The starting design is a 63-residue minibinder that lays its first and third helices against the small ribosomal subunit protein bS16.

Target sequence: MAVRIRLRRMGAKKRPYYRLVVADSRVPRDGSYIEAIGSYDPMTEPAVIKVDVEKALLWLSRGAQPSDSARQVLEKAGVLEKYKSGTAAGSGEEGEQNGALAGAGAQDGGTN

Starting binder sequence: SVEEIARRVIKRLIIMAAESKSDRERQGILYKVRRYRKDPNFAKVREELDFVEIAADTAKEEQ

Computed backbone of the complex, before any changes:
């Protein structure tokens, strides 16, 4: 199953508003999705990005592929940075970010 | 202020990108984004231009 993370346009005409969703790439874009993991309103001042980081990291770890636009939103929300550092330290533990000893607070815990 | 005017221009570009129907329209909008990134009048709001690109990419992906 090819799972994607994409933005779905909600909002009224001339009032863009987006939901960040996880969907099966085989389902039509305007069809159902597996779940919503965030929202993005570019029209507020400042723009509002809300992402459920734990869900996003879970889907990324399970191989979900973000679209170009979803990737940009995830990057602005800091999710991609966390994913990269967690992946580098993922063999460590959850209590630590050390695994492979990434830069965030790693400590020895694991010498791997 | 110059900053407020630049923000209004950016919000209009976001709307135009979100409503775009063709690659030609999107490329024209993105060309303006590239010019505005170099424009001193946009210096304080330069990062907000990223939202125009996100809207253009989303509209392209929905085609």
């Amino acid at each position: 199953m090819a799972v994607r993370i994409r933005l779905r346009r909600m909002g009224a005409k001339k009032r863009p508003y987006y939901r960040l969703v996880v969907a099966d790439s085989r389902v039509p874009r305007d069809g159902s999705y597996i779940e919503a993991i965030g929202s993005y309103d570019p029209m507020t001042e400042p723009a509002v990005i809300k992402v459920d980081v734990e869900k996003a990291l879970l889907w990324l770890s399970r191989g979900a592929q973000p679209s170009d636009s979803a990737r940009q939103v995830l990057e602005k929300a800091g999710v991609l940075e966390k994913y990269k550092s967690g992946t580098a330290a993922g063999s460590g533990e959850e209590g630590e970010q050390n695994g492979a000893l990434a830069g965030a607070g790693a400590q020895d815990g694991g010498t791997n | 202020s110059v900053e407020e005017i630049a923000r209004r221009v950016i919000k209009r570009l976001i709307i135009m990108a979100a409503e775009s129907k063709s690659d030609r329209e999107r490329q024209g909008i993105l060309y303006k984004v590239r010019r505005y990134r170099k424009d001193p009048n946009f210096a304080k709001v330069r990062e907000e231009l990223d939202f125009v690109e996100i809207a253009a990419d989303t509209a392209k992906e929905e085609q």

All structures and binding effects described here come from computation; none was measured in a laboratory.

On binder helix 1, R7, K11, I14 and I15 meet the target's loop from P42 to E45, while A18 and E19 reach target R9 and the loop around K14 and P16. On helix 3, I54 sits among target Y40, Q72, V73 and K76, and E61 hydrogen-bonds to the target's S67–S69 stretch. Each new design is compared with the working design, the best so far, which begins as this starting sequence.

## Glutamine at 15

What happens with I15→Q on helix 1? Predicted affinity is lower. Isoleucine packs against target K14 and M43. Glutamine keeps the M43 contact and hydrogen-bonds to the K14 backbone, but binder A18 loses its backbone bond to target R9. The new polar contact apparently does not repay what is given up.

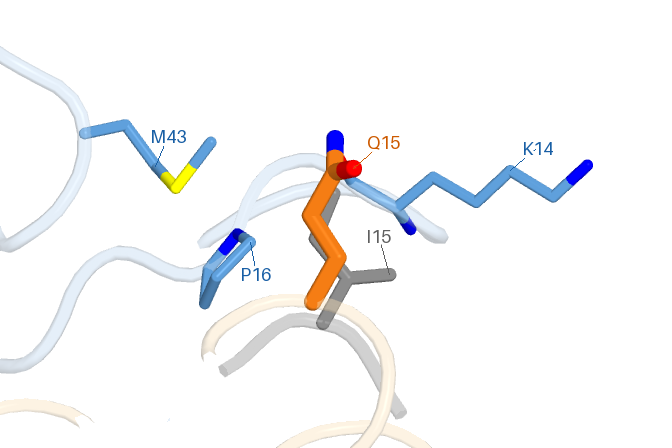
I15→Q beside target K14, P16 and M43, with the old side chain gray, the new one orange and target residues blue. Each close-up shows one of several predicted models, with close polar atoms joined by dashes; the text counts only contacts that most of the models share.

## Glutamate at 43

Does A43→E, in a binder loop, make a difference? The design ranks about the same and is not kept. Neither side chain makes lasting contact with the target, so the added charge probably has nothing to act on.

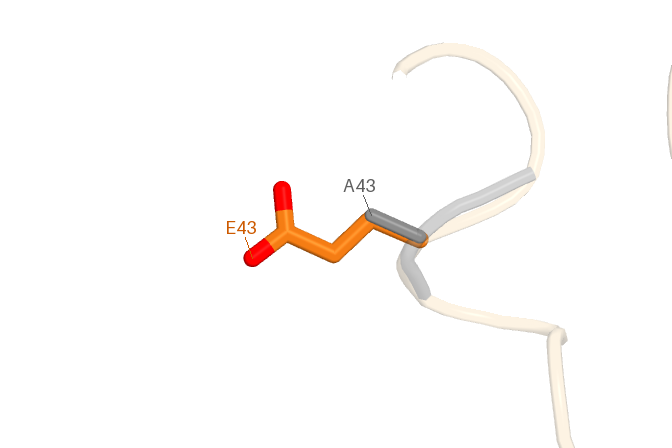
A43→E, with no target residue near enough to draw.

## Positions 7 and 18

How does helix 1 respond to R7→K + A18→I? The design ranks far worse. Lysine only grazes target E45, where arginine forms a salt bridge. Isoleucine packs against target P16 and P42 but lacks alanine's backbone bond to R9, and binder I14, I15 and E19 also lose contacts. Shorter reach at 7, extra bulk at 18, or both could be responsible.

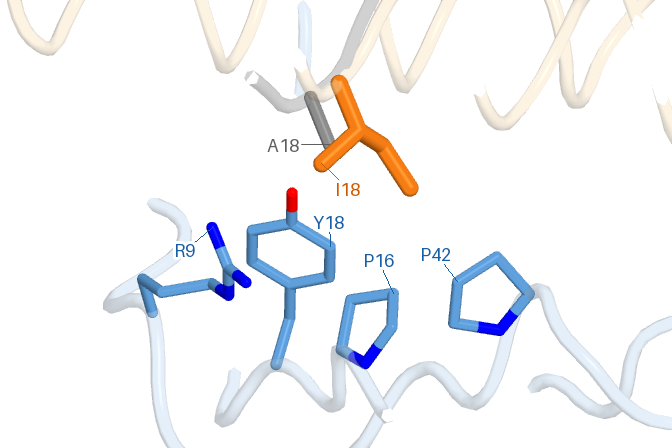
A18→I with target R9, P16, Y18 and P42.

## Serine at 54

What follows from I54→S on helix 3? Predicted affinity is far lower. Isoleucine packs among target Y40, Q72, V73 and K76. With serine the binder shifts: the new residue lies against target D68 and S69 and hydrogen-bonds to Q72, while binder D50 loses its salt bridge to target K76. This suggests that the hydrophobic side chain helps hold the whole helix in place.

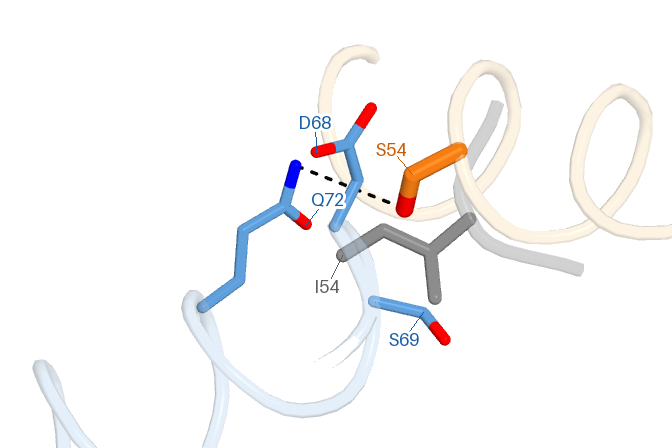
I54→S with target D68, S69 and Q72, the old binder laid onto the new pose.

## Positions 54 and 55

And what of I54→L + A55→K? This design ranks far worse. No reliable bound arrangement emerges, so there are no new contacts to read. Leucine branches differently from isoleucine and may fit the patch around target V73 poorly. Alternatively, lysine may crowd target Y18, which the small alanine only brushes.

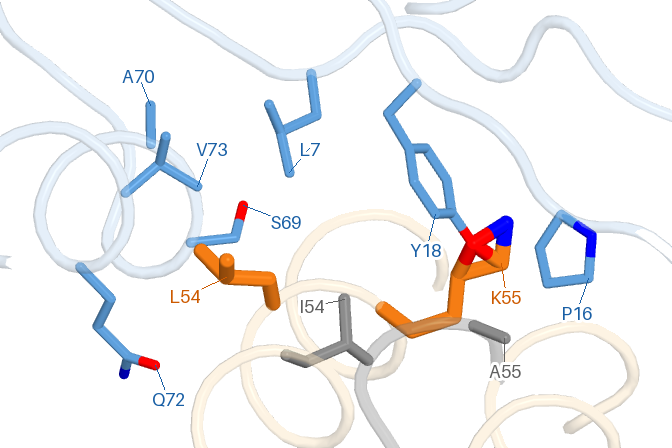
I54→L + A55→K with target L7, P16, Y18, S69, A70, Q72 and V73.

## Positions 11 and 19

What does K11→L + E19→K do to helix 1? Predicted affinity falls a long way. Leucine still touches target M43 but cannot make lysine's hydrogen bonds to the P42 and T44 backbone. At 19, the salt bridge to target R9 and the bond to the K14 backbone give way to packing against K13. Both the lost bonds and a positive charge beside a basic loop are plausible causes.

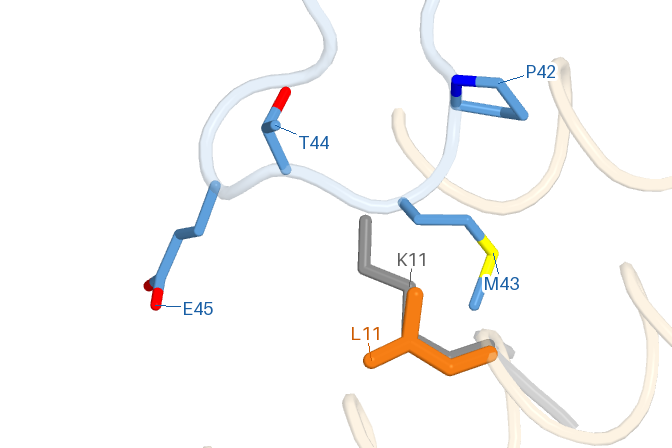
K11→L with target P42, M43, T44 and E45.

## Leucine at 15

How does I15→L compare with the working design? It ranks worse. Leucine keeps the contact with target K14 but trades M43 for P16. Since both leucine and glutamine fall short here, isoleucine's particular shape may matter more than hydrophobicity alone.

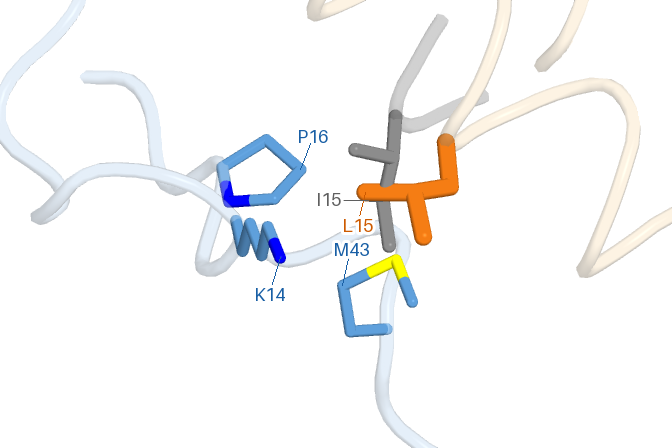
I15→L with target K14, P16 and M43.

## Positions 18 and 61

Where does A18→N + E61→D leave the design? Its predicted affinity is much lower. Asparagine retains alanine's contacts and adds a hydrogen bond to target Y18, though binder E19 switches its salt bridge from target R9 to K14. Aspartate keeps the backbone bond to target R29 but loses glutamate's bonds to S67, D68 and S69. Being one carbon shorter, it may simply not reach them, although the pair cannot tell us which substitution costs more.

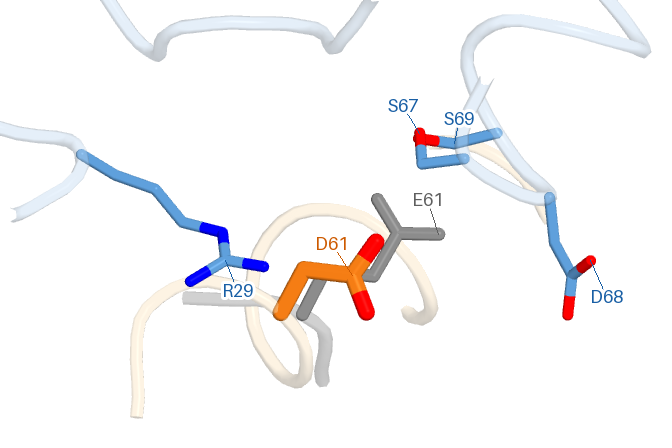
E61→D with target R29, S67, D68 and S69.

## Positions 11 and 54

What comes of placing rings at the interface with K11→H + I54→W? The design ranks far worse, and its placement on the target is too uncertain to assign contacts. Histidine may be too short for lysine's bonds to the target P42 and T44 backbone, and tryptophan too large for the space between target Y40 and V73.

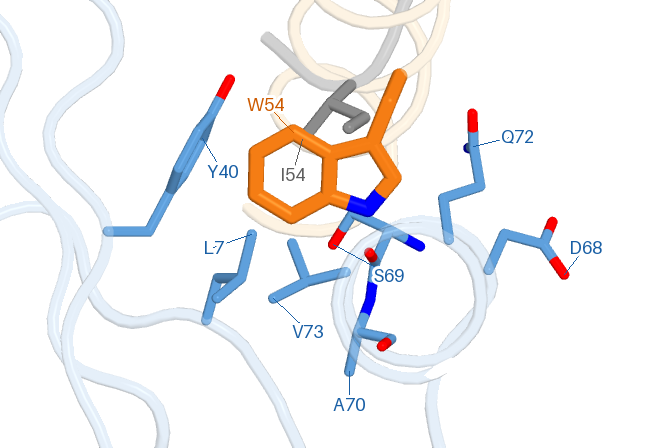
I54→W with target L7, Y40, D68, S69, A70, Q72 and V73, the variant laid onto the earlier design's pose.

## Alanine at 48

Does E48→A on helix 3 matter? Predicted affinity is essentially unchanged, and the working design stays. Neither residue holds a steady contact with the target, which probably explains the indifference.

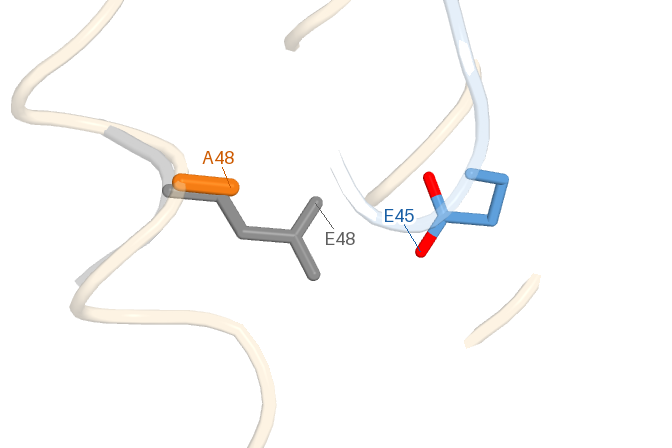
E48→A with target E45.

## Positions 50 and 57

How does D50→E + D57→N fare? Predicted affinity is higher, and both substitutions enter the working design. Glutamate keeps the salt bridge to target K76 and adds a hydrogen bond to Q72. Asparagine touches target S69 and bonds to Q72 just as aspartate does, but carries no negative charge near target D68. Binder T58 also gains contact with target L7. Longer reach or reduced repulsion could each explain the gain.

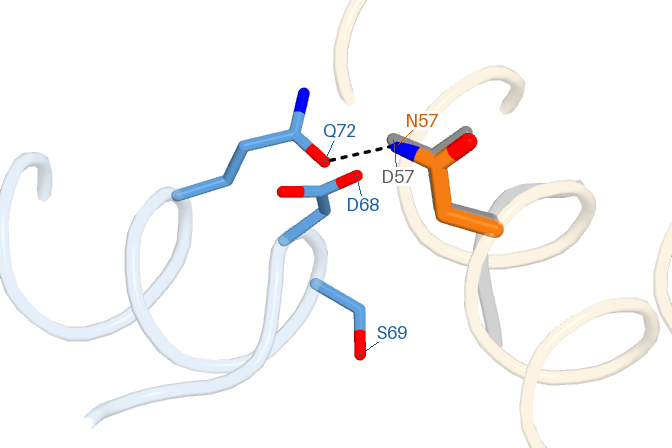
D57→N with target D68, S69 and Q72.

## Positions 50 and 53

What is the effect of E50→R + E53→L? The design ranks worse than the new working design. Arginine gives up target Q72 and K76 for a salt bridge with E75, while leucine, like the glutamate before it, only skims Q72. Binder E47 picks up target K76, but binder N57 loses its contacts with S69 and Q72. That disturbance farther along the helix may be the cost, though neither substitution can be singled out.

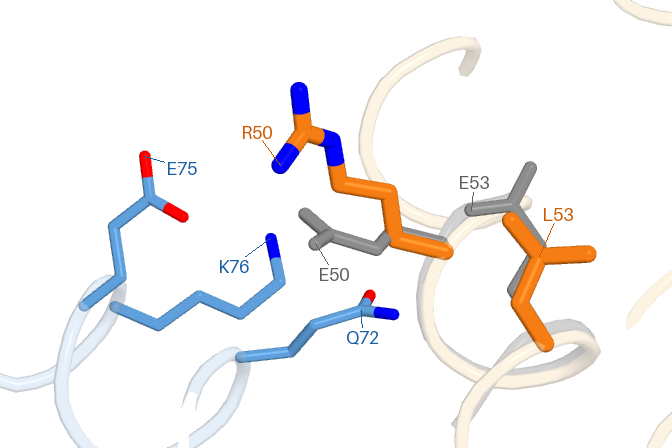
E50→R + E53→L with target Q72, E75 and K76.

## Asparagine at 51

What happens when F51→N replaces an aromatic ring with a small amide? The design ranks better and becomes the working design. Phenylalanine packs against target Y40, A47 and K76, whereas asparagine hydrogen-bonds to Y40. This spot may suit a compact polar partner better than a bulky ring, even at the price of some packing.

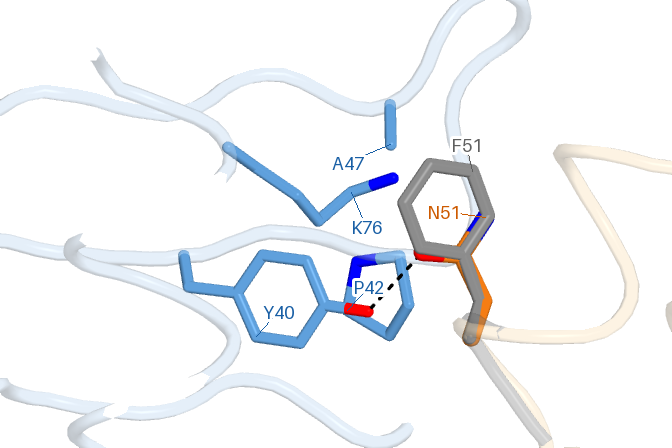
F51→N with target Y40, P42, A47 and K76.

## Threonine at 50

What does E50→T change? Predicted affinity holds about level, and glutamate stays. Threonine makes only glancing contact with target Q72 and K76, giving up the hydrogen bond and the salt bridge. These interactions therefore seem to contribute little, as is common for polar contacts exposed to water.

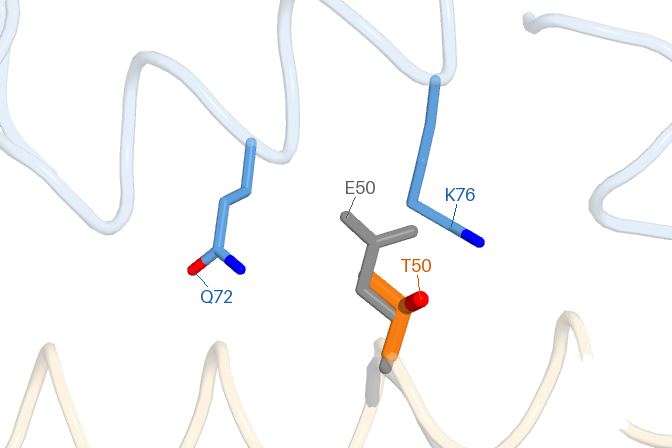
E50→T with target Q72 and K76.

## Valine at 48

Does E48→V move the ranking? It stays about where it was, and the substitution is not kept. In the working design, binder E48 lies near the like-charged target E45, while valine has no persistent contact. Any repulsion it removes appears to be minor.

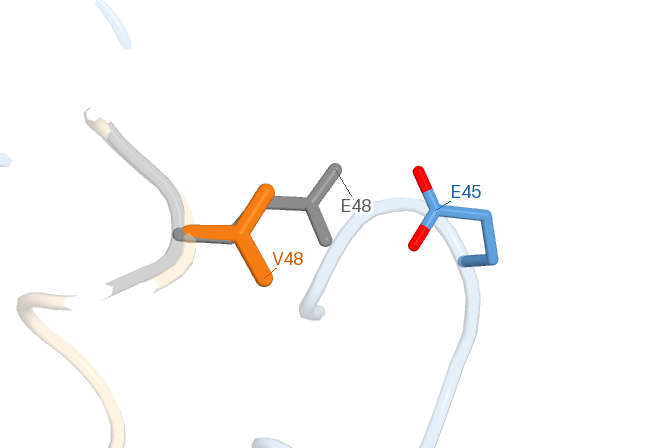
E48→V with target E45.

## Glutamine at 19

How does the neutralizing substitution E19→Q fare? Predicted affinity is much the same, so glutamate remains. The salt bridge to target R9 and the bond to the K14 backbone are replaced by packing and a backbone bond at K13, and binder I14 gains contact with target P16. The bridge seems replaceable, so its loss alone is unlikely to explain the earlier large drops.

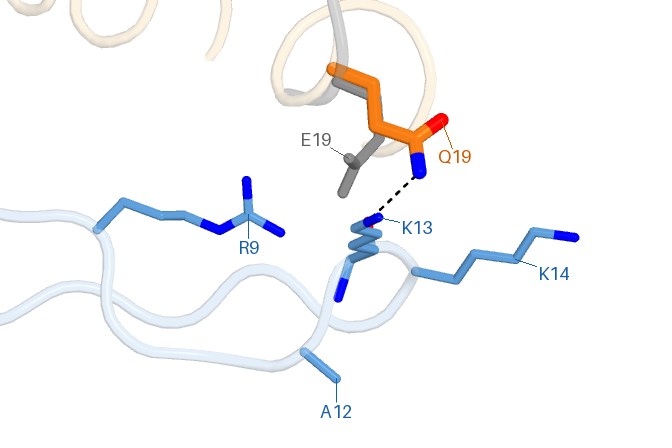
E19→Q with target R9, A12, K13 and K14.

## Positions 15 and 57

What results from I15→Q + N57→L? The design ranks about level with the working design and is set aside. Glutamine again touches target M43 and bonds to the K14 backbone. Leucine loses the bond to target Q72 and packs against D68 and S69. Because I15→Q alone ranks worse in the starting design, leucine may be compensating, but the substitutions adopted since then could also have softened the penalty.

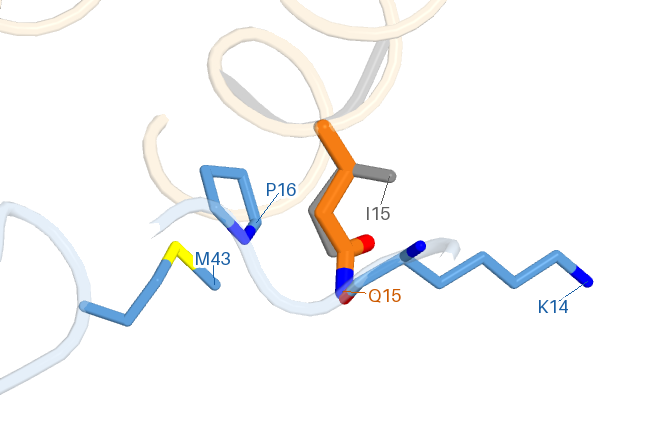
I15→Q with target K14, P16 and M43.

## Aspartate at 50

What if E50→D restores the starting residue? There is no clear change in predicted affinity, and glutamate is retained. Aspartate keeps the salt bridge to target K76 but loses the bond to Q72, and binder E61 loses its backbone bond to target R29. This points to D57→N as the likelier source of the earlier paired gain, though the present comparison also includes binder N51.

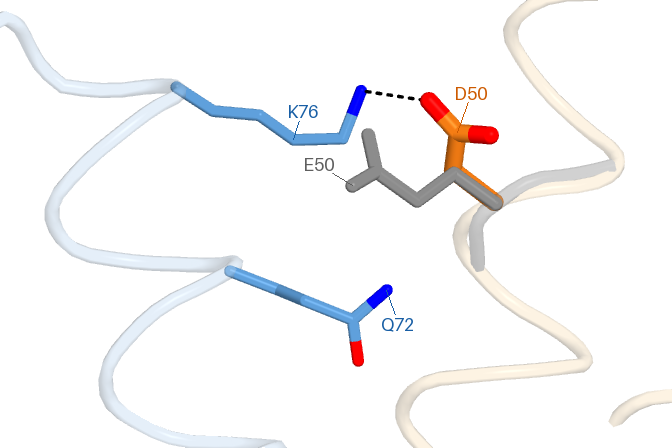
E50→D with target Q72 and K76.

## What the target asks of a binder

The best design carries D50→E + F51→N + D57→N. It ranks far better than the start, and its interface is predicted with confidence.

Final binder sequence: SVEEIARRVIKRLIIMAAESKSDRERQGILYKVRRYRKDPNFAKVREELENVEIAANTAKEEQ

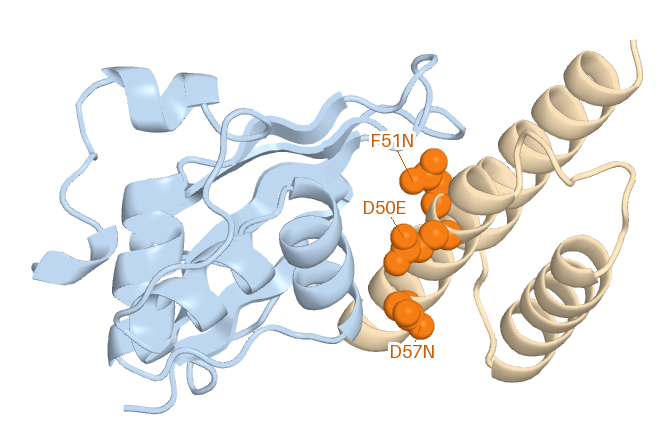
The final complex, with the target pale blue, the binder pale orange and side chains that differ from the start as orange spheres.

On helix 3, the predictions favor isoleucine at 54, packed among target Y40, Q72, V73 and K76. Serine there ranks far worse, as do the pairs containing leucine or tryptophan. At 51 they favor asparagine, bonded to target Y40, over phenylalanine, and at 57 probably an uncharged residue near target D68 and S69. Glutamate at 61 reaches the target's S67–S69 stretch and is best left unshortened, although that evidence comes from a pair.

On helix 1, the predictions favor isoleucine at 15, against target K14 and M43. Paired substitutions also argue, less directly, for arginine at 7 facing target E45, lysine at 11 bonding to the target's P42 and T44 backbone, and a small alanine at 18 beside target P16.

Binder positions 43 and 48 tolerate the changes tried, 19 accepts glutamate or glutamine, and 50 accepts glutamate, aspartate or threonine. Positive residues at 19, 50 and 55 appear only in pairs that rank worse, so they are best treated with caution. Overall, the predictions favor preserving the fit of the isoleucines and the reach of the long polar side chains, while using neutral amides on either side of binder I54.